Interviewer: The target is a DUF6894 domain-containing protein, with this sequence: MPRYFFNTRIGDELIVDPDGEDLRNPDRAWEVARQMILEVVKSEGTQPALLEAVIEVTDSDGEIVLEFPFTEALLDMPDQSATRH

The starting nanobody is: QLQLQESGPGLVKPSETLSLTCTVSGGSVSSRGYFWGWIRQPPGKGLEWIGHIFGSGYPNYNPSLENRVTISVDTSKNQFSLKLSSVTAADTAVYYCARSPVLRPDILAADVRGQGTLVTVSS

Computed backbone of the complex, before any changes:
């Protein structure tokens, strides 16, 4: 199976995933990236700095196969204002 | 190599404020890709999350402690700190500072942790 690396870009800072994960195809990598963002938001809420964060998924050759902005995952979430009163 | 070191008094009287500082070396506390946090281990018990702060400034606290806890960052000294007010004997523990990458927000499973410092609450 191809290996994908889930890096995080915030502004000009890049946090590299040193391990990666073996996944069947980029569609699986998309689902993993989305779940990672949802878990961060579940634990942290929608902090301002997270609104500028992007997951950069690379393959073993270092090619970017997917860019997933944190804000994109947040658009699919249930209405969070009702839970934050 | 990034390193974290706790400092502060090892003995605190009941009802007073526990105050600890974590000094960051080999990296920057203002990095926006990391959470910086505090955990503790009471004698004979498991690790307990106290809280953490994202590098740009918003803290999140354990709900059971949030009325008593403050975590703050001093970028000029490359440090972050813990204040826990109104302490009792139940707050006696080994206190650790820690860092976790943004995609791994669980500070209990931190990628870097300090050596720990025992704080005893006693008369």
């Amino acid at each position: 199976m191809p290996r994908y690396f889930f890096n995080t870009r915030i502004g000009d800072e890049l946090i590299v995933d040193p391990d990666g994960e073996d996944l069947r195809n980029p569609d699986r990598a998309w689902e993993v990236a989305r779940q990672m963002i949802l878990e961060v938001v579940k634990s942290e809420g929608t902090q301002p700095a997270l609104l500028e964060a992007v997951i950069e998924v690379t393959d073993s050759d270092g090619e970017i196969v997917l860019e997933f902005p944190f804000t994109e995952a947040l658009l699919d979430m249930p209405d969070q204002s009702a839970t934050r009163h | 190599q990034l390193q974290l070191q706790e400092s502060g008094p090892g003995l605190v009287k009941p009802s007073e404020t526990l105050s600890l500082t974590c000094t960051v070396s080999g990296g920057s506390v203002s990095s926006r890709g990391y959470f910086w946090g505090w955990i503790r281990q009471p004698p004979g018990k498991g690790l307990e999350w106290i809280g953490h702060i994202f590098g740009s400034g918003y803290p999140n606290y354990n709900p059971s402690l949030e009325n008593r806890v403050t975590i703050s960052v001093d970028t000029s000294k490359n440090q972050f700190s813990l204040k826990l007010s109104s302490v009792t004997a139940a707050d006696t523990a080994v206190y650790y500072c820690a860092r976790s990458p943004v995609l791994r927000p669980d500070i209990l499973a931190a990628d870097v942790r300090g050596q720990g410092t025992l704080v005893t609450v006693s008369s």

Designer: All the structures and binding outcomes here are computed predictions, not measurements.

Interviewer: Numbering each chain sequentially, what do S31R and F35L do in the binder's CDR1?

Designer: This variant underperforms the starting design in silico. Originally, S31 hydrogen-bonds to target E13 and F35 rests against target E44. With both replaced, the binder has no reliable placement, and neither change can be singled out. The starting design remains the parent.

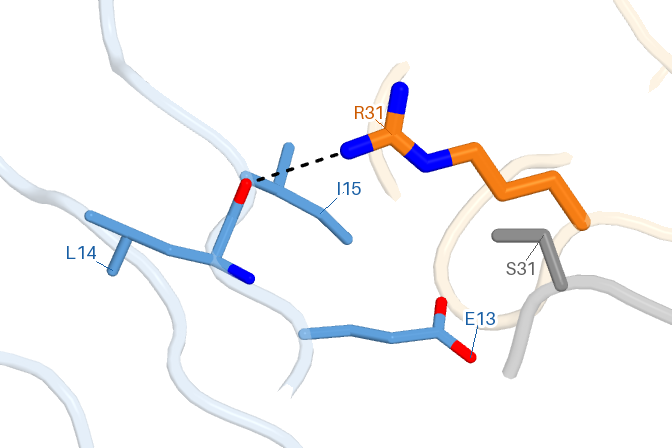
S31R is shown near target E13, L14 and I15, with the old side chain gray, the new one orange and target residues blue. Here and below, any dashes link polar atoms that lie close in one sampled model; the description keeps to bonds found in a majority of the models.

Interviewer: What about V29I, in the same loop?

Designer: It also underperforms in silico. V29 has no consistent target contact, yet adding one carbon leaves the complex uncertain. The contacts don't explain this.

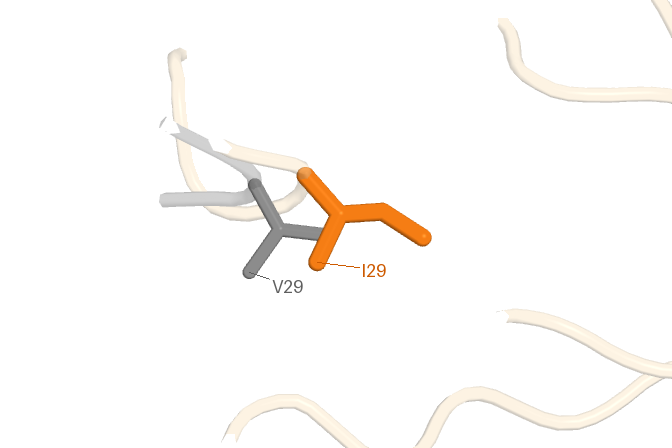
V29I is shown, with no target residue close enough to draw.

Interviewer: And L103G, in CDR3?

Designer: In silico, it underperforms by a wide margin. L103 nestles among target F6, M36, I55 and F70, a hydrophobic cluster drawn from strands and helices. Glycine has no side chain to fill that space, which probably explains why no convincing binding mode emerges.

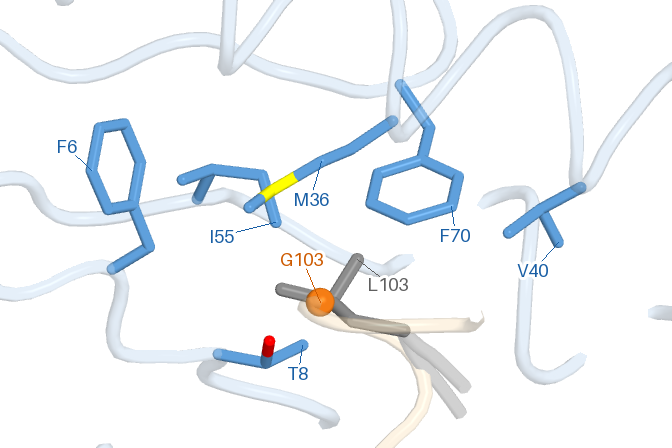
L103G is shown among target F6, T8, M36, V40, I55 and F70.

Interviewer: Suppose L103H is paired with H52K in CDR2?

Designer: That pair heavily underperforms the parent in silico. H52 normally lies against target E44 and hydrogen-bonds to it, while the variant cannot be placed with confidence. Lysine may not reproduce that geometry, and polar histidine may suit leucine's hydrophobic site poorly, but the effects aren't separated.

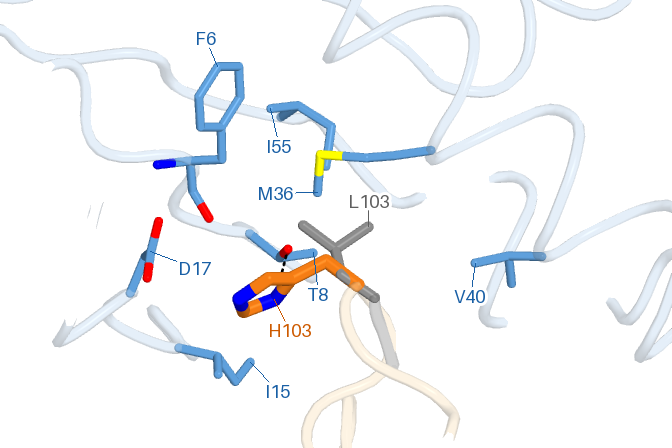
L103H is shown with target F6, T8, I15, D17, M36, V40 and I55.

Interviewer: How do I107M and A109K fare in CDR3?

Designer: Together they outperform the parent in silico, and both are carried forward. Neither position makes a steady target contact before or after. An effect on the loop's shape is conceivable, but the contacts reveal neither the cause nor which change matters.

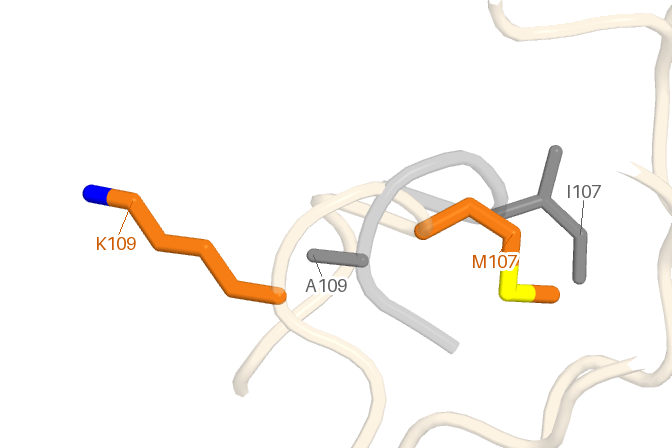
I107M and A109K are shown, with no target residue near enough to include.

Interviewer: On that parent, what happens with G33M in CDR1 and P105Y in CDR3?

Designer: The variant underperforms sharply in silico. G33 just grazes target I10, E13 and I15, so methionine might crowd them. P105, which lies against target V40 in the starting design, has no stable contact in this parent, though its ring may constrain the loop. The variant has no dependable pose, and either change could be responsible.

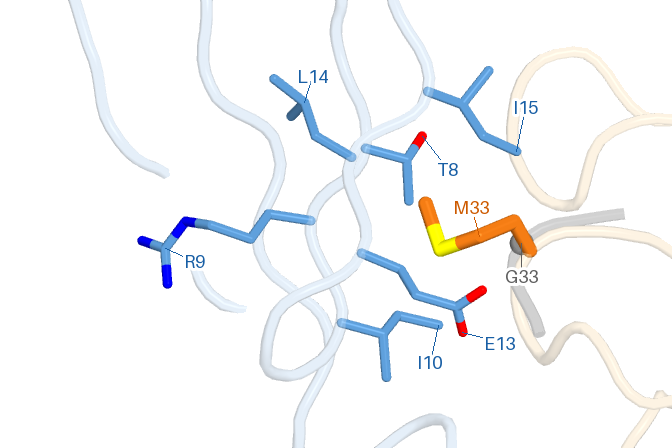
G33M is shown beside target T8, R9, I10, E13, L14 and I15.

Interviewer: And G33E, with Y58H in CDR2?

Designer: It too underperforms greatly in silico. Y58 only brushes target Q47 in the parent, and the variant's placement is uncertain. Glutamate at 33 would bring bulk and negative charge near target E13. Both G33 variants fit the idea that space is tight there, although neither isolates it.

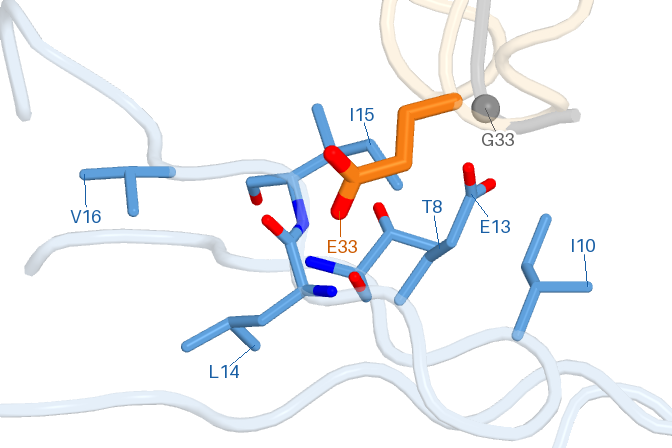
G33E is shown with the variant laid onto the earlier design's pose, near target T8, I10, E13, L14, I15 and V16.

Interviewer: What does L103G do now that the binder has M107 and K109?

Designer: Again it underperforms severely in silico. Removing the leucine that meets target F6, M36, I55 and F70 leaves no well-defined complex, so the neighboring changes don't appear to compensate.

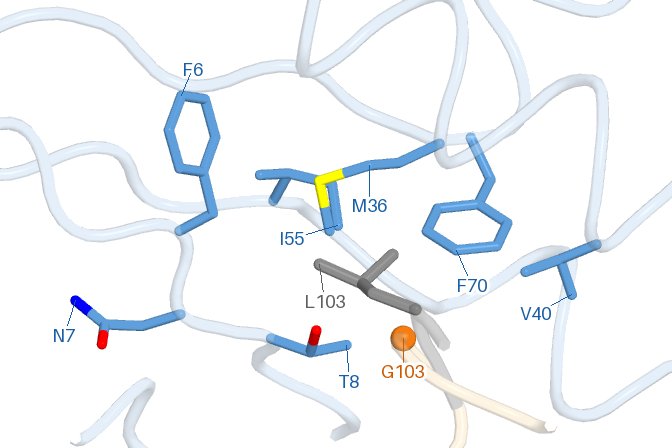
L103G is shown with target F6, N7, T8, M36, V40, I55 and F70.

Interviewer: How about Y34T in CDR1?

Designer: This one outperforms the parent in silico by a large margin and takes its place. Y34 leans on target I15, whereas the smaller threonine merely skims target E13. The gains appear elsewhere: binder R32 now meets target A49, and binder F54 settles against target E44 and forms a backbone hydrogen bond with target Q47. Removing the bulky ring plausibly lets both loops seat better.

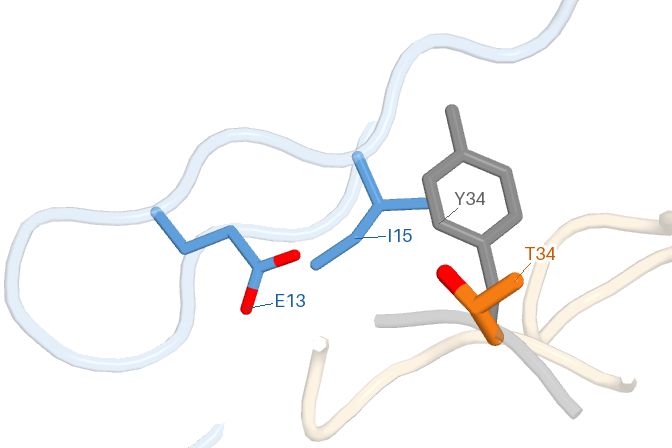
Y34T is shown next to target E13 and I15.

Interviewer: With T34 in place, what comes of P101F in CDR3?

Designer: It substantially underperforms in silico. P101 sits against target P18, while phenylalanine contacts target I15 instead. Binder F54 loses its new packing on target E44 and its bond with Q47, and binder R104 loses a hydrogen bond to the backbone of target G20. The larger ring may shift the binder's seating.

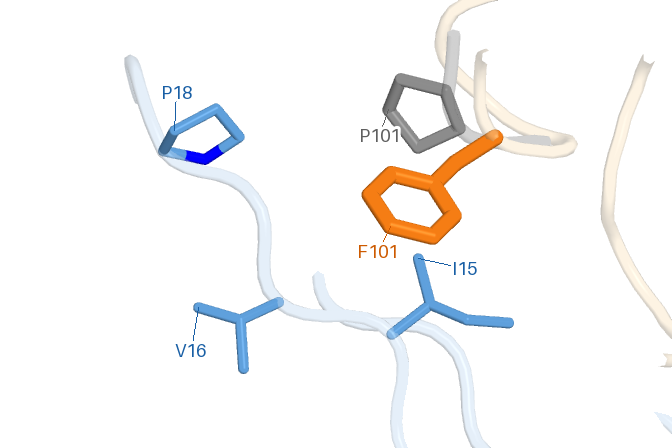
P101F is shown alongside target I15, V16 and P18.

Interviewer: And R32N in CDR1?

Designer: It roughly matches the parent in silico, and R32 stays. Asparagine retains the packing against target I10 and A49 and the backbone hydrogen bond with target E13, but lacks the salt bridge to target E52. That suggests the charge pair adds little to predicted binding.

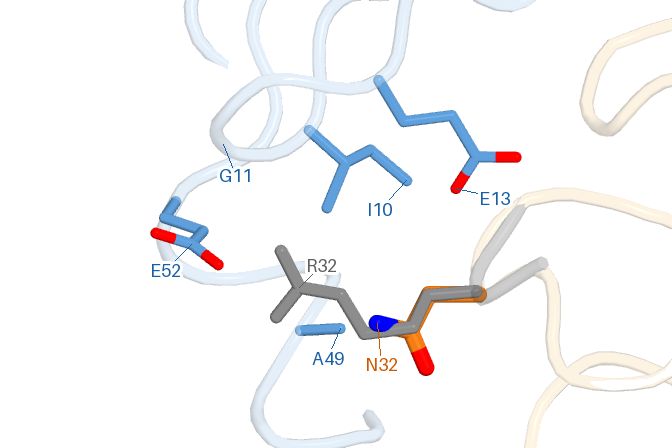
R32N is shown with target I10, G11, E13, A49 and E52.

Interviewer: What if S31L accompanies L103G?

Designer: The combination underperforms drastically in silico. Leucine cannot supply serine's side-chain hydrogen bonding near target E13, glycine cannot fill the target's hydrophobic cluster, and no trustworthy pose results. L103G alone is very costly in earlier parents, so this says little about S31L.

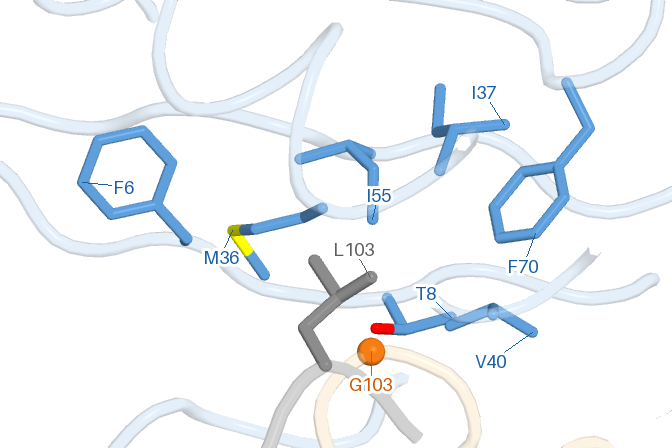
L103G is shown amid target F6, T8, M36, I37, V40, I55 and F70.

Interviewer: How does S56G in CDR2 compare?

Designer: In silico, it strongly underperforms the parent. S56 makes a backbone hydrogen bond with target Q47, while glycine holds no steady contact. Binder F54 also loses its bond with Q47 and its packing on target E44, and a new salt bridge from binder R32 to target E13 doesn't compensate. Glycine's flexibility may loosen CDR2, so even a backbone contact could depend on the side chain.

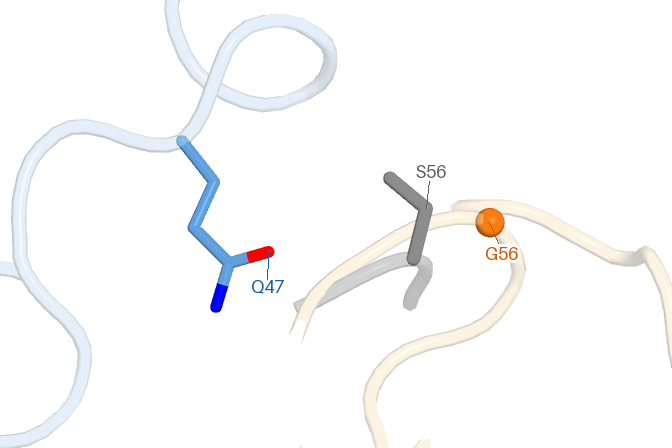
S56G is shown near target Q47.

Interviewer: And S56T, together with D111V in CDR3?

Designer: That variant underperforms in silico. Threonine keeps a hydroxyl but loses the bond with target Q47. D111 rests on target P18, whereas valine only brushes target D19. Binder R32 also comes off target A49, and binder F54 loses the same two interactions as with S56G. Serine may suit this loop's geometry particularly well, though D111V could share the cost.

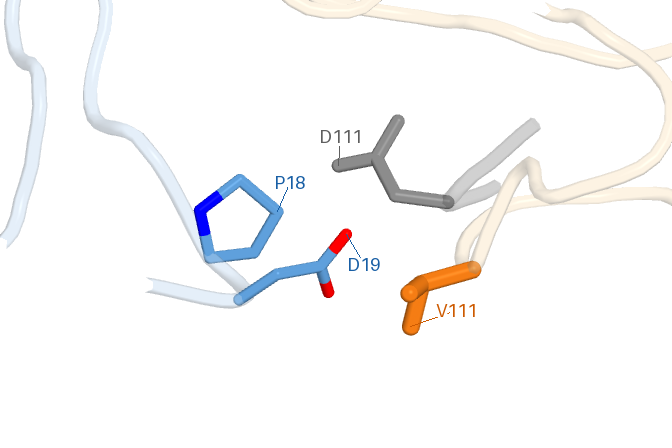
D111V is shown beside target P18 and D19.

Interviewer: What about H52Y and F54N, both in CDR2?

Designer: They underperform by a long way in silico. In the parent, H52 hydrogen-bonds to target E44, and F54 spreads across target E44, Q47 and L50. The variant has no reliable pose. Tyrosine may be too large and asparagine may offer too little nonpolar surface, but their separate effects are unknown.

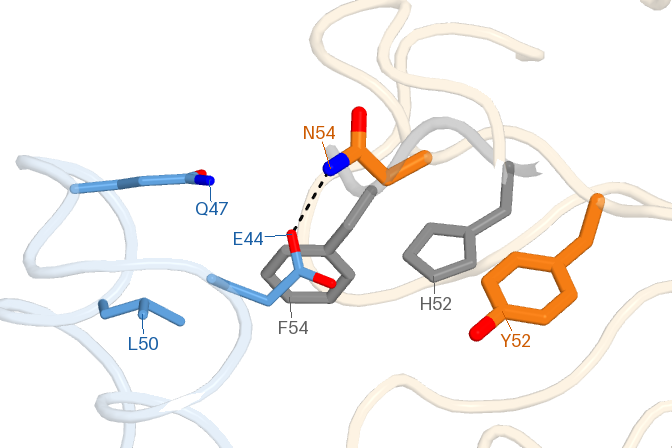
F54N and H52Y are shown with target E44, Q47 and L50.

Interviewer: What does F35R do in CDR1?

Designer: It greatly underperforms the parent in silico. Arginine keeps phenylalanine's packing against target E44 and adds a salt bridge to it. However, binder F54 loses its hydrogen bond with target Q47 and its contact with target L50. The charge pair seems to come at the expense of the neighboring fit.

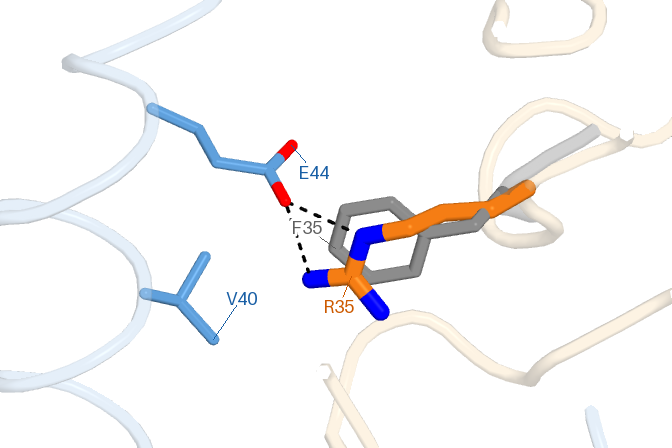
F35R is shown near target V40 and E44.

Interviewer: Which design comes out best overall?

Designer: The one carrying Y34T, I107M and A109K, which far outperforms the starting design in silico and has a confidently predicted interface. Its sequence is: QLQLQESGPGLVKPSETLSLTCTVSGGSVSSRGTFWGWIRQPPGKGLEWIGHIFGSGYPNYNPSLENRVTISVDTSKNQFSLKLSSVTAADTAVYYCARSPVLRPDMLKADVRGQGTLVTVSS

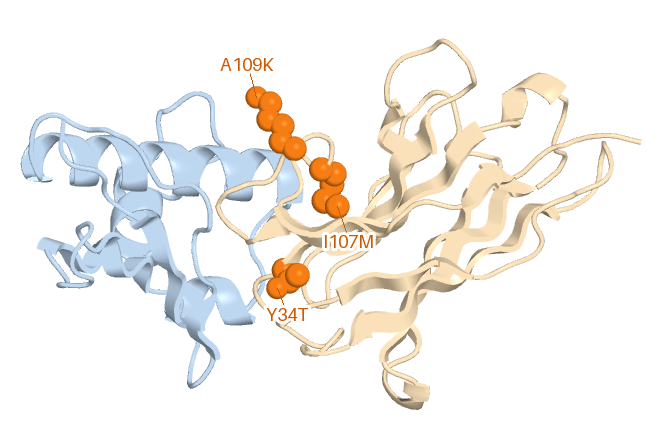
The whole final complex is shown with the target pale blue, the binder pale orange and side chains that differ from the start as orange spheres.

Interviewer: So what does this target want from a binder?

Designer: The predictions favor a hydrophobic anchor, leucine at binder position 103, against target F6, M36, I55 and F70. Around it, binder V102 meets target T8, binder P101 and D111 rest on target P18, and binder R104 pairs its positive charge with target D17, D19 and E21, though no variant tests 102 or 104.

Around target E44, Q47 and L50, they favor aromatic packing from binder F35 and F54, with hydrogen bonds from binder H52, S56 and the untested N60. In CDR1, they favor threonine over tyrosine at 34, and probably glycine at 33 and serine at 31 beside target E13, while 32 accepts arginine or asparagine. Binder M107 and K109 are favored as a pair, for unclear reasons.

They argue against stripping the anchor, putting a bulky ring at 101 or glycine at 56, and gaining a salt bridge at the cost of CDR2's fit against target Q47.